# Interface edits in an antibody Fv against carbonic anhydrase

The target is carbonic anhydrase from Comamonas.

Target sequence: MPNLYDSLVEALRAHWKAHDNAYPSCIELTAADLQALNAERKLINDTMNFKQAEGWEDVFHGAKLQVGATSCLVLASGERVPVALVDAVSTS

Starting Fv, numbered sequentially along each chain: VH: QVQLVQSGAEVKKPGASVKVSCKAFGYTFTSYIIHWVRQAPGQGLEWVGWISPKSGRINYAQKFQGRVTMTRDTSISTAYMELSRLRSDDTAVYYCARDDRDFDALDIWGQGTMVTVSS VL: DIQMTQSPSSVSASVGDRVTIACRASESFFFGLNWYQQRPGKAPQLLIYAATKLQSGVPSRFSGSGSGTDFTLTINSLQPEDFATYYCQQDWGPSSTFGGGTKLEIK

Computed backbone of the complex, before any changes:
């Protein structure tokens, strides 16, 4: 089954590889997707006993999270790249 | 054959700056990210930041924002890290290390540069 | 920033023992989890990259396992040269994080 968390992880890695380790300008997610992502992140941190930093909901793997109409990476150029859904576990 | 060679040990007073160099040998300098990592005596490894020799793009750990500057000179295959407004807790060995972007790992490390900050 | 924790912080063991060192991450990822060995007075050396893959020249008694947020380094049949400090590291995103280290001492 596609997993938003894993899809974002893969999309961010692809961006890094393509752009000389640059961050995207931001990650835009629908409100529903952002809520789902941050719920999963909270579950991980609670289960592993990590204390999350203030403002953690607004940053994922160092990239800024924002609400938008579709779930995508926003490039420095302003181009929006849709987040491609991937299987729940990447194999490579 | 492939190696990173760093400048020698430095002794500095609080408030001064230090600039450490890291010269690359045996590979295409612009093809790999250079990380800087420090280690205080008896302590663990602490990431300072990286520079892309290709573009000059940098990323610094938040702790060092405003005090660290990373540069490079591609004509002599050398990366630099400058740390300003030194304080005693900046005493550490400073390493440069090459990031192999195909493996996302630091496969080659410099020998380290001891920086001692004392009054 | 991704947080990394290692356990234990130190371990005493004898030559021939099996040792397991754990590393935990505050975010899930699949690449860029690395293990380094540092002998006293020396620079760190890469042992394992991508969580499970041995760097060239690393003895087969070293192995890495895990995925997501939980990772393990295992050393089978400890040798005298294995007494060192071990660090995990995430080098996946725009920032990098090291675990706190595990010092492996001779019993």
């Amino acid at each position: 089954m596609p997993n938003l968390y894993d899809s974002l992880v893969e999309a961010l890695r692809a961006h890094w590889k393509a752009h000389d380790n640059a961050y995207p300008s931001c990650i835009e997610l629908t409100a529903a997707d952002l809520q789902a992502l941050n719920a999963e992140r909270k579950l991980i941190n609670d289960t592993m006993n990590f204390k999350q930093a203030e403002g953690w909901e607004d940053v994922f793997h160092g990239a800024k999270l924002q609400v938008g109409a579709t779930s995508c990476l926003v490039l420095a150029s302003g181009e929006r790249v849709p987040v491609a859904l991937v299987d729940a576990v990447s194999t490579s | 054959q492939v190696q990173l060679v760093q400048s020698g040990a430095e002794v500095k007073k609080p408030g001064a700056s230090v600039k450490v160099s890291c010269k690359a040998f045996g590979y295409t300098f612009t093809s790999y990210i250079i990380h800087w990592v420090r280690q205080a005596p008896g302590q663990g490894l602490e990431w300072v930041g990286w520079i892309s020799p290709k573009s000059g793009r940098i990323n610094y750990a938040q702790k060092f924002q405003g005090r660290v500057t990373m540069t490079r000179d591609t004509s002599i295959s050398t990366a630099y890290m400058e740390l300003s407004r030194l304080r005693s807790d900046d005493t550490a060995v400073y390493y440069c290390a090459r990031d192999d972007r195909d493996f996302d790992a630091l496969d080659i490390w410099g020998q380290g540069t001891m920086v001692t900050v004392s009054s | 920033d991704i947080q990394m924790t290692q356990s234990p912080s130190s371990v005493s063991a004898s030559v021939g023992d099996r040792v397991t060192i754990a590393c935990r991450a505050s975010e899930s990822f699949f690449f860029g989890l690395n293990w380094y060995q540092q002998r006293p007075g020396k620079a760190p050396q890469l042992l394992i990259y991508a969580a499970t893959k041995l760097q060239s020249g690393v003895p087969s008694r070293f192995s890495g396992s895990g995925s997501g947020t939980d990772f393990t380094l295992t050393i089978n049949s400890l040798q005298p040269e294995d007494f060192a400090t071990y660090y995990c590291q995430q080098d996946w995103g725009p920032s990098s994080t090291f675990g706190g280290g595990t010092k492996l001492e001779i019993k």

All structures and outcomes here are computed predictions, not measurements of binding.

## Variant 1

Heavy Ser55→Arg + heavy Arg57→Tyr makes the modelled interface deteriorate relative to the starting design, which remains the reference. In CDR-H2, heavy Ser55 hydrogen-bonds to target Asp20, whereas arginine only grazes it despite its complementary charge. Heavy 57 shifts its contact from target Ala22 to Asp20. A short hydroxyl side chain may fit this carboxylate better than a long basic one, although the edits are not tested separately.

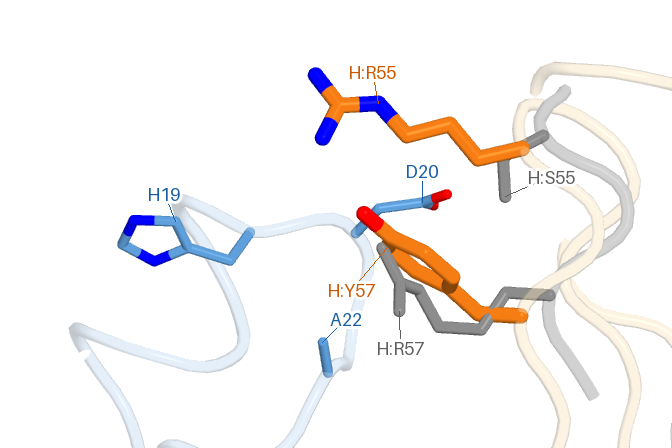
Heavy Ser55→Arg and Arg57→Tyr, with old side chains in gray, new ones in orange, and target His19, Asp20 and Ala22 in blue. Throughout, dashed lines are the polar contacts of just the one model drawn; the text goes by what most predictions agree on, which may be fewer bonds.

## Variant 2

With light Phe30→Ile + light Trp92→Phe, the modelled interface improves, and both edits enter the reference. Light Ile30 in CDR-L1 keeps the contacts with target Asp6 and Val9 and adds Glu10. Light Phe92 in CDR-L3 retains target Val9, Arg13 and His61 and also meets Trp16. Smaller hydrophobic side chains may settle more easily against this helix, but neither edit can take the credit alone.

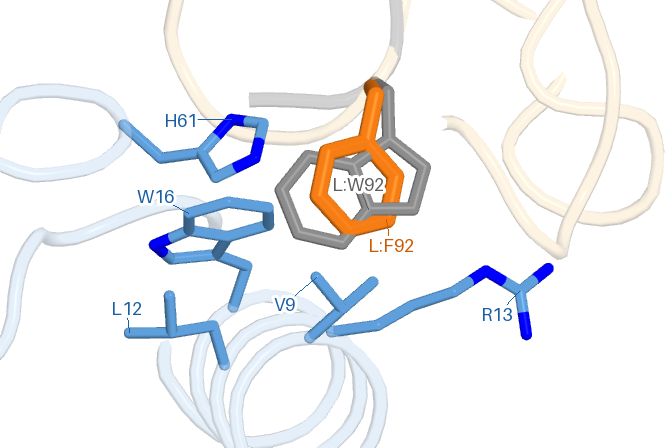
Light Trp92→Phe with target Val9, Leu12, Arg13, Trp16 and His61.

## Variant 3

After heavy Ser55→Ile + heavy Arg57→His + light Gly93→Arg, the modelled interface deteriorates, so the reference stands. Heavy His57 gains a hydrogen bond to the backbone of target Asp20, and light Arg93 gains one to target Asn21. However, heavy Ile55 has no hydroxyl to bond with target Asp20, and heavy Asp104 loses its salt bridge to target Lys17. Such losses plausibly outweigh the new bonds.

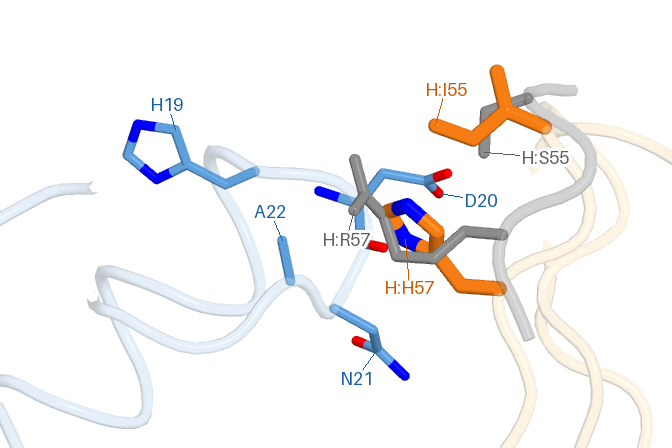
Heavy Ser55→Ile and Arg57→His beside target His19, Asp20, Asn21 and Ala22.

## Variant 4

The edits are heavy Ile58→Thr + heavy Ala105→Asn + light Ile30→Phe + light Phe92→Trp. The modelled interface deteriorates, and none is kept. Neither heavy position has a stable target contact before or after, and the restored light aromatics touch the same target residues as the side chains they replace. The contacts do not explain the result, though it is consistent with undoing variant 2.

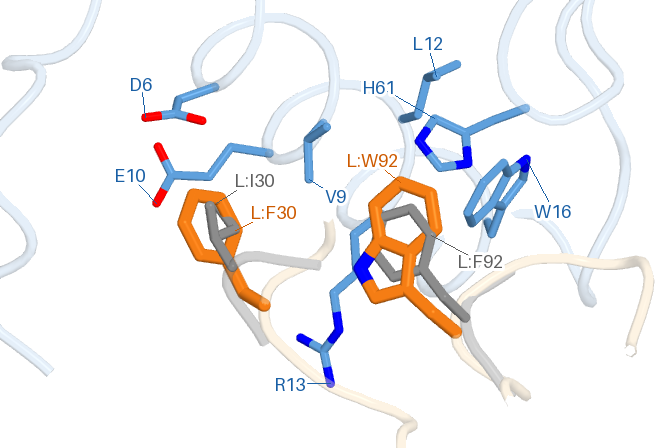
Light Ile30→Phe and Phe92→Trp with target Asp6, Val9, Glu10, Arg13, Trp16 and His61.

## Variant 5

Heavy Pro53→Gly + heavy Arg101→Thr + heavy Leu106→Phe + light Phe29→Ile improves the modelled interface and gives the new reference. In CDR-H3, heavy Arg101 holds a positive charge near target Lys17. Threonine removes that charge and preserves the backbone hydrogen bond to the lysine, while giving up a bond to target Asn21.

Heavy 53 and 106 make no lasting target contact, and light 29 loses a faint one with target His61. Elsewhere, the backbone of light Gly93 gains a hydrogen bond to target Asn21. Relief of repulsion is a reasonable explanation, but the other edits may contribute through loop shape.

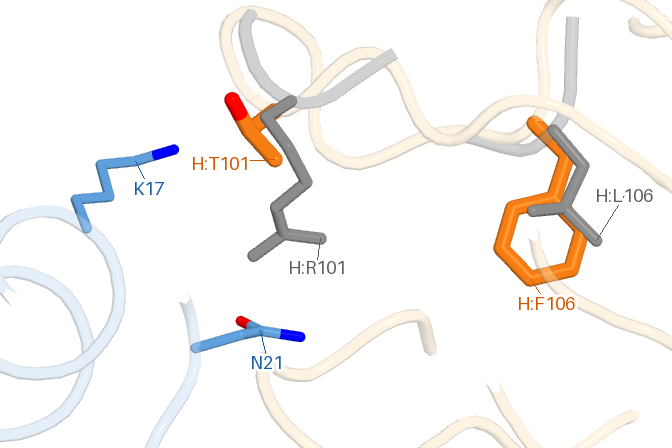
Heavy Arg101→Thr and Leu106→Phe, shown with target Lys17 and Asn21.

## Variant 6

Under heavy Asp104→Ser + light Glu27→Asp + light Pro94→Leu, the modelled interface deteriorates sharply, and the edits are dropped. Heavy Ser104 cannot replace the salt bridges to target Arg13 and Lys17. Light Asp27 keeps its charge but is shorter than glutamate, and loses both the salt bridge to target Arg41 and the hydrogen bond to Tyr5. Light Leu94 adds contact with target Asn21. The broken ion pairs probably contribute, though the leucine may also carry a cost.

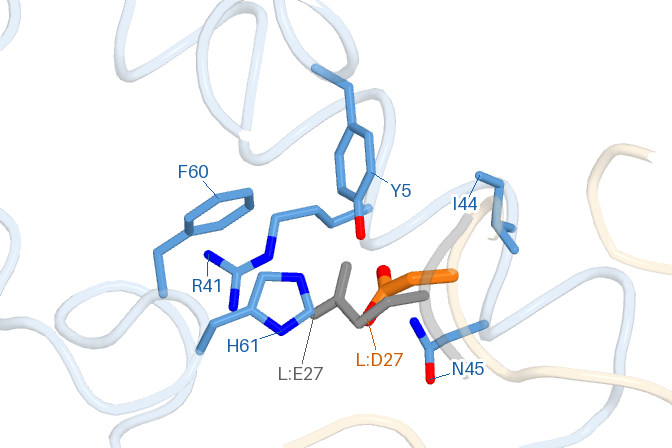
Light Glu27→Asp among target Tyr5, Arg41, Ile44, Asn45, Phe60 and His61.

## Variant 7

With heavy Asp104→Phe + light Ile30→Val, the modelled interface deteriorates and the reference is unchanged. Heavy Phe104 rests against target Arg13, but the aspartate's salt bridges are gone, as is the backbone bond from heavy Thr101 to target Lys17. Heavy Asp102 now pairs with that lysine, and light Val30 touches more of the target helix. These gains appear insufficient to replace a carboxylate serving both basic residues.

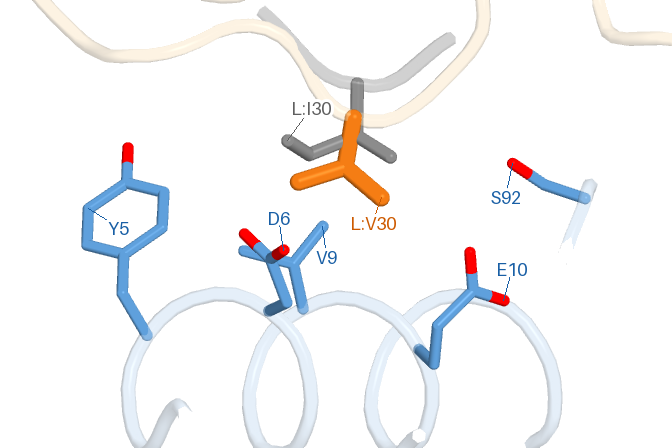
Light Ile30→Val near target Tyr5, Asp6, Val9 and Glu10.

## Variant 8

Heavy Trp50→Asn + light Phe92→Trp causes the modelled interface to deteriorate and is not retained. The broad ring of heavy Trp50 in CDR-H2 lies against target Asn21, which asparagine scarcely reaches. Light Trp92 adds contact with target Leu12 and a hydrogen bond to the His61 backbone. Losing the heavy-chain ring may be the cost, but the light-chain tryptophan could also be unfavorable despite its added contacts.

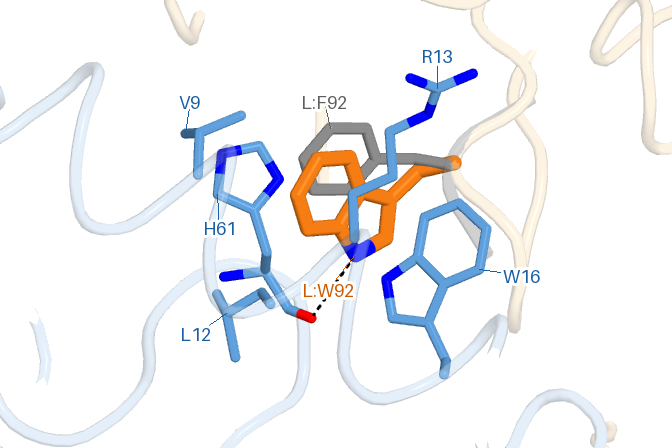
Light Phe92→Trp with target Val9, Leu12, Arg13, Trp16 and His61.

## Variant 9

For light Glu27→Asp + light Pro94→Leu, the modelled interface deteriorates greatly, and the reference holds. Light Asp27 again loses the bonds to target Tyr5 and Arg41. Light Leu94 keeps proline's contacts with target Trp16 and Tyr23 and adds Asn21, but lacks the ring that constrains the backbone. Heavy Asp104 is intact here, so these two edits from variant 6 suffice for a large decline. Shorter reach in CDR-L1, altered CDR-L3 shape, or both may be responsible.

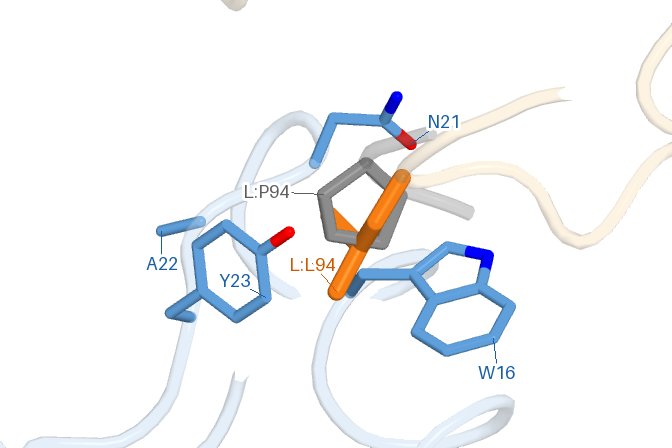
Light Pro94→Leu beside target Trp16, Asn21, Ala22 and Tyr23.

## Variant 10

This variant combines heavy Ile33→Tyr + heavy Asn59→His + light Phe92→Val + light Pro94→Tyr. The modelled interface deteriorates severely, and all are discarded. Heavy Tyr33 in CDR-H1 gains a hydrogen bond to target Asp20, while heavy 59 loses one to target Tyr23. Light Val92 keeps target Trp16 but no longer spans Val9 and His61, and light Tyr94 has the same partners as proline. Reduced hydrophobic coverage and the missing proline are plausible causes that cannot be separated from the heavy-chain edits.

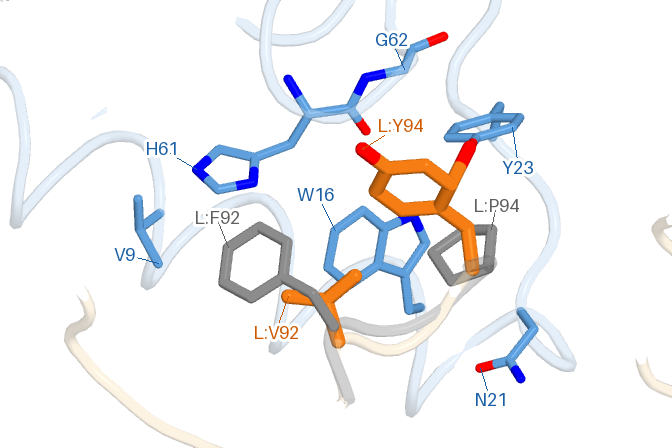
Light Phe92→Val and Pro94→Tyr with target Val9, Trp16, Asn21, Tyr23 and His61.

## Variant 11

Following heavy Asn59→Phe + light Phe92→Ser, the modelled interface deteriorates, leaving the reference in place. Heavy Phe59 cannot supply the amide's hydrogen bond to target Tyr23. Small, polar light Ser92 loses target Val9 and only brushes Trp16 and His61, and neighboring light Gly93 loses its bond to target Asn21. Together with variant 10, this suggests value in a ring at light 92, an amide at heavy 59, or both.

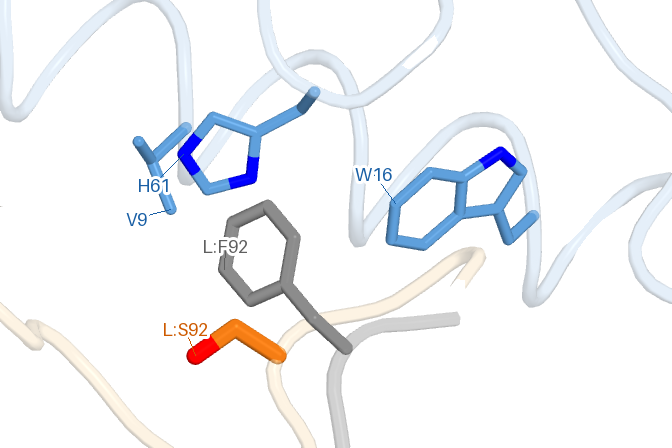
Light Phe92→Ser with target Val9, Trp16 and His61.

## Variant 12

Heavy Thr101→Arg + light Phe92→Trp restores two starting residues. The modelled interface deteriorates, and neither is carried forward. Heavy Arg101 keeps the backbone bond to target Lys17 and adds a hydrogen bond to the Trp16 backbone, while light Trp92 meets the same residues as phenylalanine. The contacts offer no clear cause, although the result agrees with variants 2 and 5.

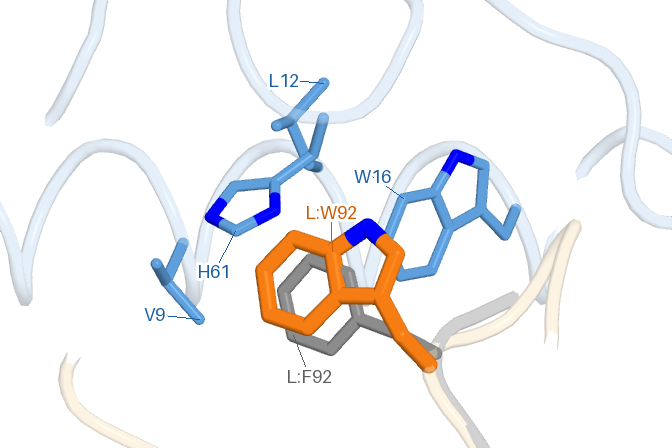
Light Phe92→Trp near target Val9, Leu12, Trp16 and His61.

## Variant 13

With heavy Ile58→Thr + heavy Phe103→Lys + light Ser95→Thr, the modelled interface improves, and this variant becomes the reference. Neither heavy position engages the target consistently, and light 95 stays at the fringe of target Tyr23. The contact changes lie elsewhere: light Ile30 regains target Asp6, light Phe92 regains target Arg13, and light Phe31 exchanges target Trp16 for Glu10. An indirect adjustment of the loops is possible, but no single edit can be credited.

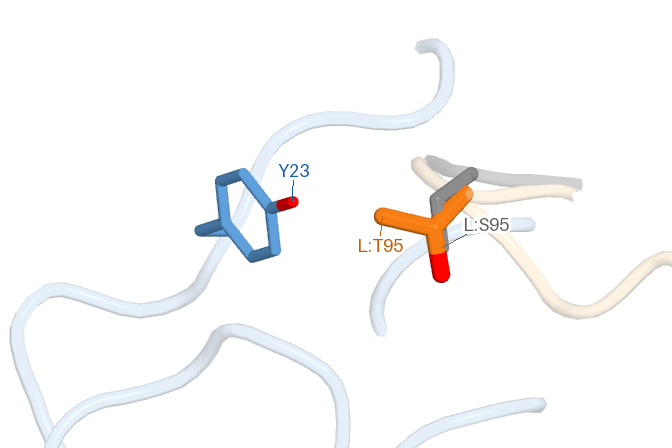
Light Ser95→Thr beside target Tyr23.

## Variant 14

Heavy Thr101→Glu + heavy Asp104→Asn makes the modelled interface deteriorate, so the reference is retained. Heavy Asn104 resembles aspartate in shape but is neutral, and a hydrogen bond to target Arg13 replaces the salt bridges to Arg13 and Lys17. Heavy Glu101 loses the backbone bond to target Lys17 and forms no salt bridge. The placement of negative charge in CDR-H3 therefore seems to matter, since the net charge is unchanged.

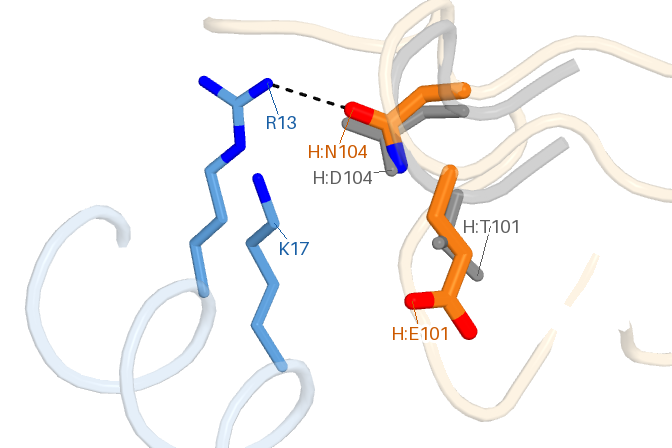
Heavy Thr101→Glu and Asp104→Asn with target Arg13 and Lys17.

## Variant 15

After heavy Ile33→Ser + light Pro94→Leu, the modelled interface deteriorates sharply, and neither edit is kept. Heavy Ser33 trades nonpolar contact with target Asn21 for a hydrogen bond. Light Leu94 again reaches that asparagine, while light Gly93 loses its backbone bond to it. Every variant replacing light Pro94 shows a large decline, which suggests that proline holds CDR-L3 in a suitable shape, although it is never edited alone.

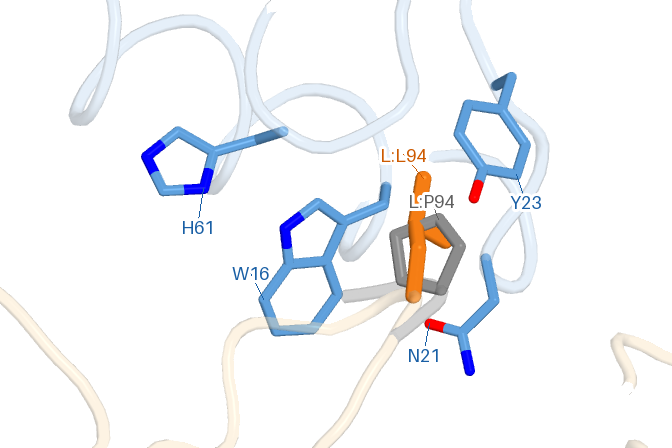
Light Pro94→Leu with target Trp16, Asn21, Tyr23 and His61.

## Final design and predicted preferences

Variant 13 is the best design overall, with a confidently modelled interface that improves greatly on the start. It carries heavy Pro53→Gly + Ile58→Thr + Arg101→Thr + Phe103→Lys + Leu106→Phe and light Phe29→Ile + Phe30→Ile + Trp92→Phe + Ser95→Thr.

Final sequence: VH: QVQLVQSGAEVKKPGASVKVSCKAFGYTFTSYIIHWVRQAPGQGLEWVGWISGKSGRTNYAQKFQGRVTMTRDTSISTAYMELSRLRSDDTAVYYCARDDTDKDAFDIWGQGTMVTVSS VL: DIQMTQSPSSVSASVGDRVTIACRASESIIFGLNWYQQRPGKAPQLLIYAATKLQSGVPSRFSGSGSGTDFTLTINSLQPEDFATYYCQQDFGPTSTFGGGTKLEIK

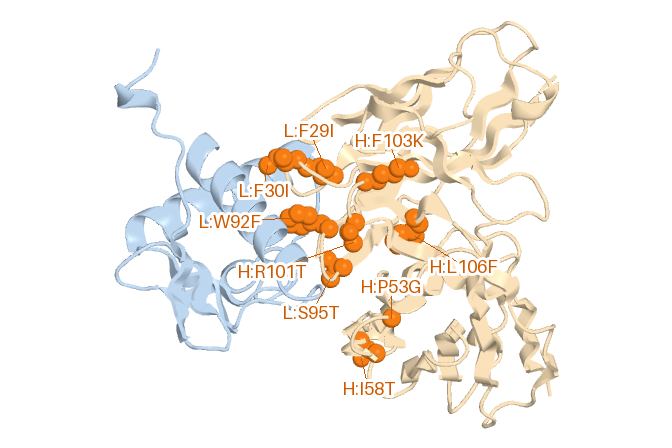
The final complex, with the target in pale blue, the binder in pale orange and side chains that differ from the start as orange spheres.

The predictions favor well-placed acids opposite the target's basic residues: heavy Asp104 for Arg13 and Lys17, and light Glu27 for Arg41 and nearby Tyr5. Along the target helix bearing Val9 and Trp16, they favor moderately sized hydrophobic side chains at light Ile30 and Phe92, with light Pro94 against target Trp16 and Tyr23. The target loop from Asp20 to Tyr23 is met by the short polar side chains of heavy Ser52, Ser55 and Asn59, the charge of heavy Arg57, and the nonpolar surfaces of heavy Ile33 and Trp50. Neutral threonine is preferred at heavy 101, beside target Lys17.

Because the edits come in groups, these individual preferences remain inferences. The predictions most strongly disfavor variants that replace light Pro94, with or without shortening light Glu27. They also weigh against neutralizing heavy Asp104, enlarging heavy Ser55, placing a charge at heavy 101, and using tryptophan or a small side chain at light 92.